Side-chain swaps in a nanobody directed at an ACT domain-containing protein

Target, an ACT domain-containing protein: MIELEAKLPDSPGALLKFLKPISENAGNIHGIFHTHKDKIGGMIPVLVQFEIIAKDKVKNLENIKKILQDMNIPILKITDIQAVHQMTVILSGHVFRSNVEEIIKELGTTGAKVHDLEAKFTNPEDISNVKFIVDIPDEMEDRVVVQKLEEICDWKDLFLLTEEIL

Starting nanobody, numbered sequentially rather than by an antibody scheme: QVQLQESGGGLVQPGGSLRLSCIASGRTSDLVQVGWFRQVPGKERTFVSGIRLRGDATYYVNSVKGRFTISRDRAKNTVYLQMNSLKPEDTAVYYCAAWERGSKTGYWGQGTQVTVSS

Computed backbone of the complex, before any changes:
Amino acid sequence: MIELEAKLPDSPGALLKFLKPISENAGNIHGIFHTHKDKIGGMIPVLVQFEIIAKDKVKNLENIKKILQDMNIPILKITDIQAVHQMTVILSGHVFRSNVEEIIKELGTTGAKVHDLEAKFTNPEDISNVKFIVDIPDEMEDRVVVQKLEEICDWKDLFLLTEEIL
Amino acid sequence: QVQLQESGGGLVQPGGSLRLSCIASGRTSDLVQVGWFRQVPGKERTFVSGIRLRGDATYYVNSVKGRFTISRDRAKNTVYLQMNSLKPEDTAVYYCAAWERGSKTGYWGQGTQVTVSS
């Protein structure tokens, strides 16, 4: 599923003109969202969710992008939406001495991804509690991610606190 | 199933000591960590100290580091929290918790009251 964010003129028919190249390039539109009006420049943010029903999805997506650019419709973002859910954990210990980049890389080997990281410091050499928000593919069991975190914590002498403790 | 039983709480004067025990029974072979938590009425439980059962690595929050010591006796399936130099702010219900490998949820004991008062 593709999510495309763009800005449209605040004028009649602008939405239809925006959707036409998507539909004409085998885009099956699932949802359309206007987030708010922007009075500066008369542009309104829009988000469309669609699936390309074609043999060559990459080619069709590039055609859609080119047509929208030729129409002077700014494309803010395009994402391929993977169905994920979030799990929150806290790692306690000398987390910043443990090479946080390595923790993120090792977690990534499961297919999970760190979405966000939050730490509150008083002294970087002290025990820290670092909150990780992890995106987990819906097809994957949380157990796989928890077991990987347990392995990481064993190597790095960290204590794992799962969301359900909190 | 795992069951945890805390003991060793009580009333003590500031500067005193207590040793808490957490005895684990049942199917304990899959446990990977044990932690001590405390709760003041009207507040959330907070982490105090923990031990990883593989390798016996220990963890402490800054407010108790140097005063509290976590340890275990593998033969007795028991985890201890030695609490020295106790302060009024250590007054709480203390809970033991244990986690099986891969589980987001832990097993919890019923708690033991620690009161530090002159």

All structures and binding effects described here are computed, not measured.

1. In the presence of p.Gln33Leu and p.Gly35Phe in CDR1 and p.Arg54Tyr in CDR2, predicted binding appears greatly diminished. In the starting design, which remains the reference, binder Gln33 lies against target Phe159 and hydrogen-bonds to the Leu160 backbone. Leucine cannot make that bond, and the new phenylalanine may crowd the interface, but the variant yields no reliable structure to check.

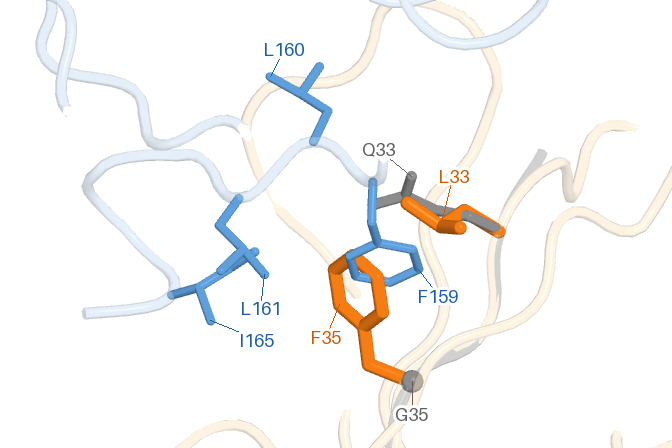
Swaps p.Gln33Leu and p.Gly35Phe overlaid on the reference pose near Phe159 and Leu160, with old side chains gray, new ones orange and target residues blue. In every panel, a dashed line is a polar contact in that particular model; some don't hold up in repeat predictions, and the text doesn't count them.

2. Modelled binding by the p.Tyr59Lys, p.Gly102Leu and p.Thr105Pro variant trails that of the reference. Binder Tyr59 in CDR2 covers target Asp157, Leu158 and Phe159, while the backbone of Gly102 in CDR3 hydrogen-bonds to target Glu150. The variant cannot be placed confidently; losing the ring or distorting CDR3 could be responsible.

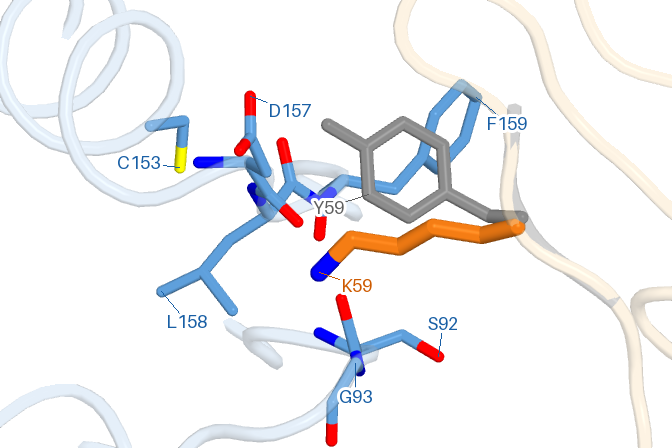
Swap p.Tyr59Lys overlaid on the reference pose near target Asp157, Leu158 and Phe159.

3. With p.Trp99Arg in CDR3, predicted affinity rises sharply. The tryptophan only grazes target Phe159 and Thr162, whereas arginine rests against Glu150 and Thr162 and forms a salt bridge with Glu150. A long, positive side chain probably suits this acidic spot better than a bulky ring. This variant becomes the reference.

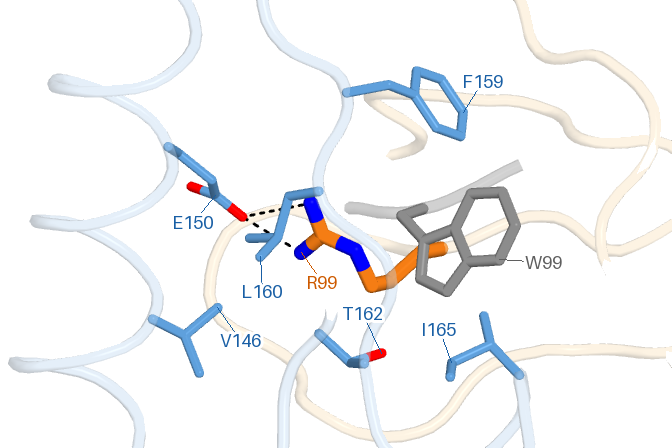
Swap p.Trp99Arg beside target Glu150, Phe159 and Thr162.

4. If the binder acquires p.Lys104His in CDR3, the complex is expected to be far less stable. Histidine preserves lysine's contact with target Met87 and Asp142 and its backbone hydrogen bond to Thr162, but the salt bridge to Asp142 becomes a hydrogen bond. Histidine is mostly neutral, so lost charge pairing is the likely cost in this pose.

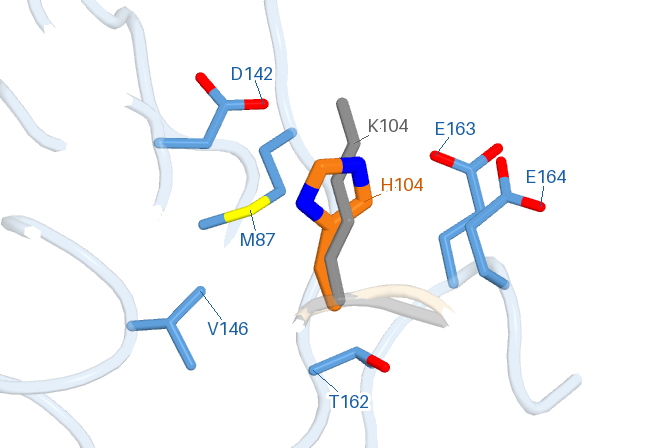
Swap p.Lys104His beside target Met87, Asp142 and Thr162.

5. In the presence of p.Arg52Asn and p.Asp56Ser in CDR2 and p.Thr105Trp in CDR3, computed binding appears greatly enhanced. Binder Asn52 gives up arginine's salt bridge with target Asp154 but still bonds to the Leu158 backbone. Binder Ser56 hydrogen-bonds to target Asp157, which may have repelled the former aspartate. Binder Trp105 keeps threonine's contact with target Glu164, adds a backbone hydrogen bond to it and reaches the hydrophobic Ile165. The pose shifts, and no swap can be credited alone. All three join Arg99 in the new reference.

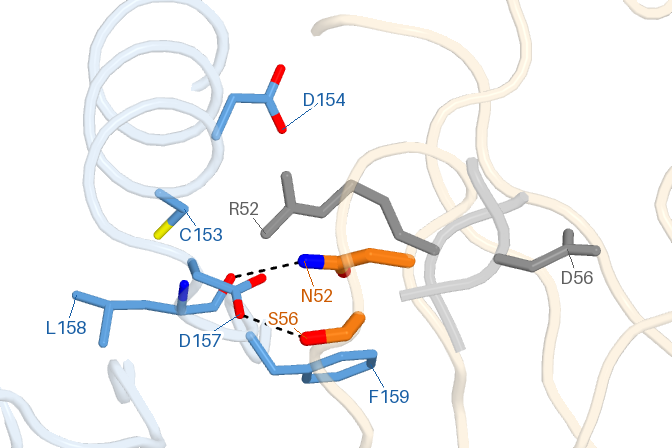
Swaps p.Arg52Asn and p.Asp56Ser beside target Asp154, Asp157 and Leu158.

6. Predicted binding by the p.Asn52Val, p.Ser56Gly and p.Tyr59Trp variant falls far behind that of the reference. No dependable pose emerges. Valine and glycine lack the side-chain groups that bond to target Leu158 and Asp157, and tryptophan may fit poorly where tyrosine meets target Ser92, Phe159 and Leu161.

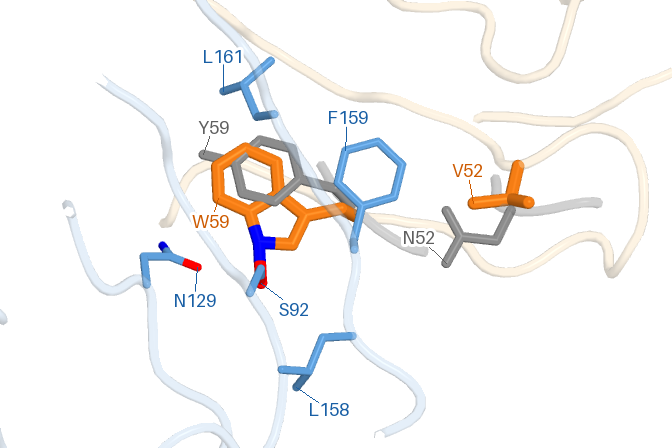
Swaps p.Tyr59Trp and p.Asn52Val near target Ser92, Leu158, Phe159 and Leu161.

7. With p.Gln33Phe, modelled affinity drops steeply. The ring contacts target Cys153, Phe159 and Leu160 but cannot reproduce glutamine's hydrogen bond to the Leu160 backbone. This isolated swap suggests that extra hydrophobic contact does not compensate for leaving a backbone polar group without its partner.

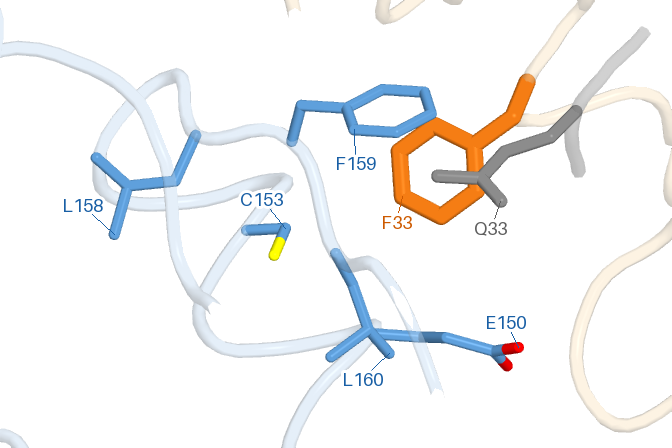
Swap p.Gln33Phe beside target Cys153, Phe159 and Leu160.

8. Should the binder acquire p.Gly50Leu in CDR2, the complex is predicted to be much less stable. Binder Gly50 sits just within reach of target Phe159, so there is probably no room for leucine. The variant has no trustworthy pose to confirm a clash.

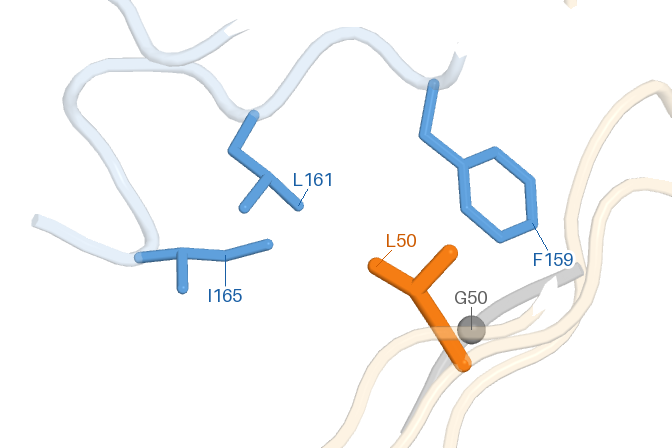
Swap p.Gly50Leu near target Phe159, Leu161 and Ile165.

9. In the presence of p.Asn52Ile, p.Ser56Glu and p.Arg101Lys, predicted binding appears much weaker. Isoleucine removes the amide that bonds to target Leu158, glutamate brings negative charge near target Asp157, and lysine replaces the CDR3 arginine resting on target Gln147. Any of these might contribute, as the variant's placement is uncertain.

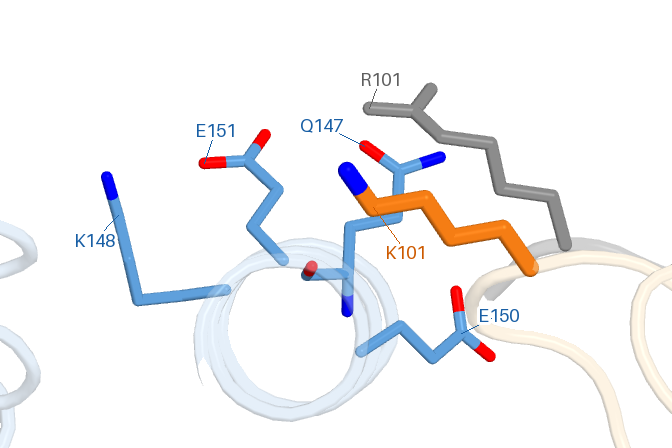
Swap p.Arg101Lys overlaid on the reference pose near target Gln147 and Glu150.

10. Computed binding by the p.Val32Leu, p.Gly55Ser and p.Lys104Arg variant trails the reference by a wide margin. Binder Leu32 makes no lasting contact, Ser55 gains a hydrogen bond to target Asp157, and Arg104 adds a salt bridge with target Glu164. However, binder Gln33 loses its bond to target Leu160, and binder Ser56 its backbone bond to Asp157. These losses may outweigh the gains.

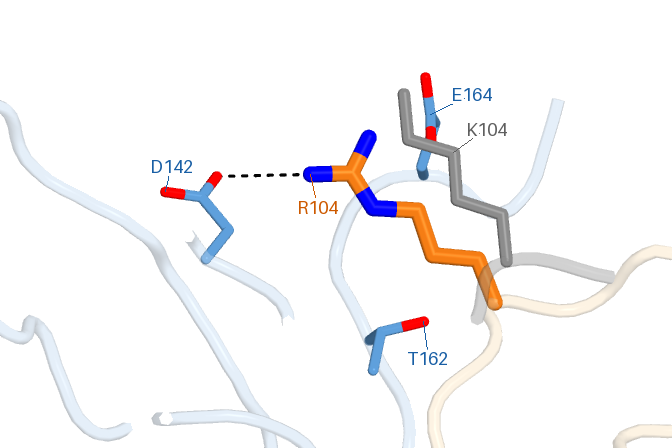
Swap p.Lys104Arg near target Asp142, Thr162 and Glu164.

11. With p.Ser56Arg, predicted affinity stays about where it was. Serine's side-chain hydrogen bond to target Asp157 disappears, while the bond from the binder's backbone persists. The hydroxyl therefore seems dispensable, although the reference keeps Ser56.

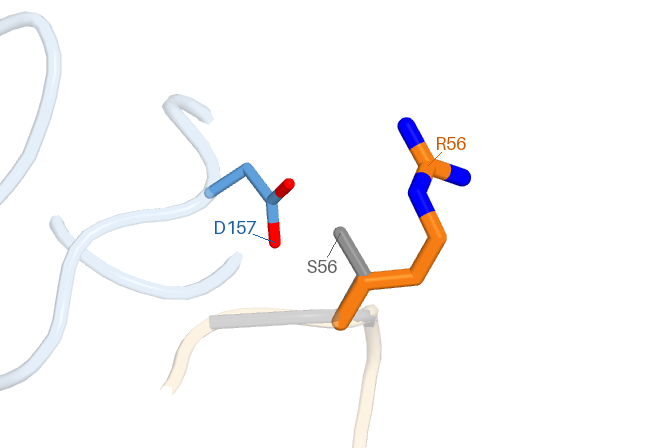
Swap p.Ser56Arg beside target Asp157.

12. Assuming the binder acquires p.Thr58Leu, p.Tyr59Phe and p.Ser103Thr, the modelled complex will be far less stable. The backbone of binder Leu58 bonds to target Ser92, Phe59 retains tyrosine's packing partners, and Thr103 only brushes target Ile165. The pose shifts, and the binder's framework residues Phe37 and Phe47 leave Ile165 for nearby target leucines. That rearrangement may be the cost, since the local contacts show little harm.

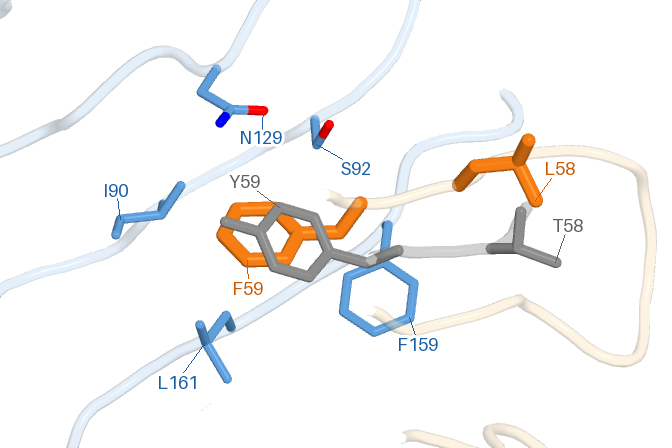
Swaps p.Tyr59Phe and p.Thr58Leu beside target Ser92, Asn129, Phe159 and Leu161.

13. In the presence of p.Ile51Leu, p.Asn52Thr and p.Tyr59Arg, all in CDR2, computed binding appears sharply reduced. Binder residue 51 remains marginal, and Thr52 touches target Phe159 but lacks asparagine's bond to the Leu158 backbone. Binder Arg59 hydrogen-bonds to target Asn129 while bringing charge near the hydrophobic Ile90, Phe159 and Leu161. Either the lost bond or that charge could explain the result.

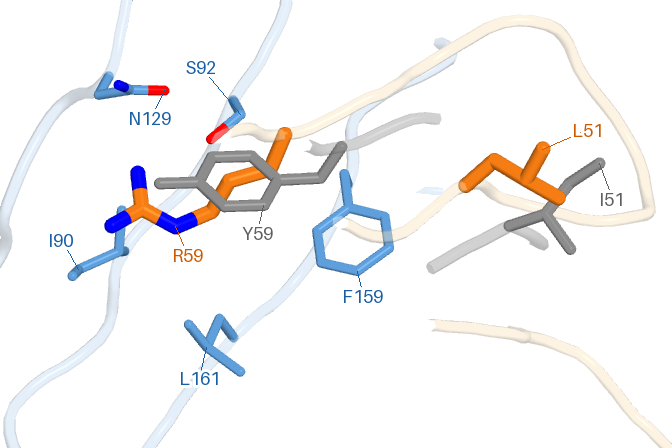
Swaps p.Tyr59Arg and p.Ile51Leu near target Ile90, Asn129, Phe159 and Leu161.

14. Predicted binding by the p.Asn52Phe, p.Arg99Phe and p.Gly102Ile variant lags far behind that of the reference. The phenylalanines can supply neither the hydrogen bond to target Leu158 nor the salt bridge with target Glu150, and isoleucine may strain the CDR3 backbone that also bonds to Glu150. Without a credible pose, these remain inferences.

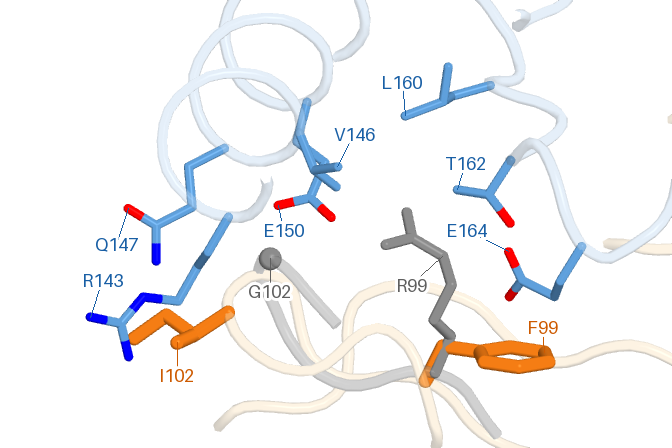
Swaps p.Arg99Phe and p.Gly102Ile overlaid on the reference pose near target Val146, Glu150 and Thr162.

15. With p.Gln33Arg, p.Ile51Thr and p.Tyr59Trp, expected affinity falls heavily. The pose shifts, and binder Arg33 trades glutamine's hold on target Phe159 and Leu160 for contact with Glu150 and a salt bridge with Asp154. Binder Thr51 and Trp59 make no stable contact, and the framework loses target Ile165. The new charge pair apparently cannot offset these losses.

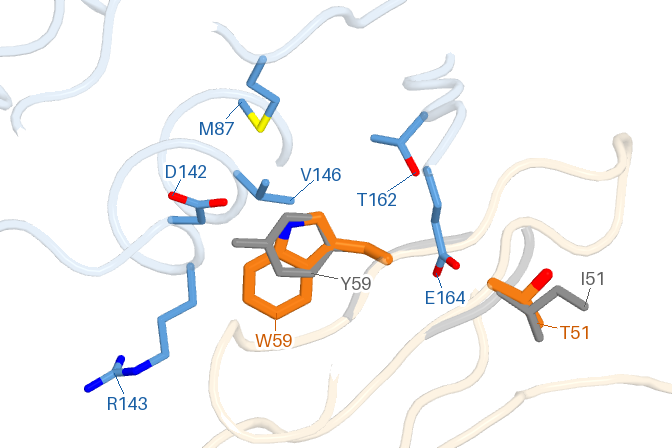
Swaps p.Tyr59Trp and p.Ile51Thr, with the reference binder overlaid on the variant's pose and target Met87, Asp142, Thr162 and Glu164 drawn.

16. If the binder acquires p.Arg54Ser, p.Tyr59Arg and p.Trp105Phe, the complex is predicted to be far less stable. The short Ser54 of the binder largely gives up arginine's contact with target Asp154, while Arg59 bonds to target Ser92 and Asn129 but again lies against hydrophobic residues. Binder Phe105 abandons target Glu164, pairing backbones with Ile165 and touching Leu166, and the framework loses Ile165. The contributions cannot be separated.

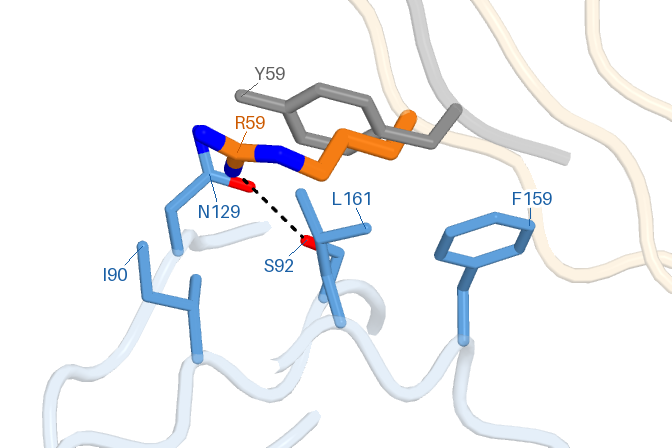
Swap p.Tyr59Arg beside target Ile90, Ser92, Asn129, Phe159 and Leu161.

The best design is variant 5, carrying p.Arg52Asn, p.Asp56Ser, p.Trp99Arg and p.Thr105Trp. Its interface is modelled confidently, and its predicted binding far exceeds that of the starting nanobody.

Final sequence: QVQLQESGGGLVQPGGSLRLSCIASGRTSDLVQVGWFRQVPGKERTFVSGINLRGSATYYVNSVKGRFTISRDRAKNTVYLQMNSLKPEDTAVYYCAARERGSKWGYWGQGTQVTVSS

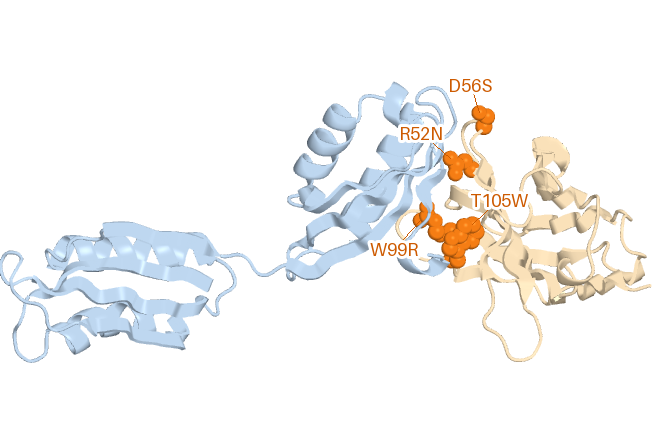
The final complex, with the target pale blue, the binder pale orange and side chains that differ from the start as orange spheres.

The predictions favor a binder that hydrogen-bonds to the target's backbone at Leu158 and Leu160 while covering its hydrophobic Phe159, Leu161 and Ile165. The amides of binder Asn52 and Gln33 supply the bonds, and the aromatic Phe37, Phe47, Tyr59 and Trp105 supply the cover. A positive side chain at binder position 99, paired with target Glu150, is the clearest single gain. Binder position 56 accepts serine or arginine, both bonding through their backbone to target Asp157, and lysine is preferred to histidine at 104, at least in the earlier pose.

The predictions disfavor bulk at binder Gly50 and loss of the Gln33 amide. Replacing binder Asn52, Tyr59 or Gly102 also fares poorly, though each is tested only alongside other swaps. New salt bridges or packing contacts are best avoided when they come at the expense of the bonds to the backbone of target Leu158 and Leu160.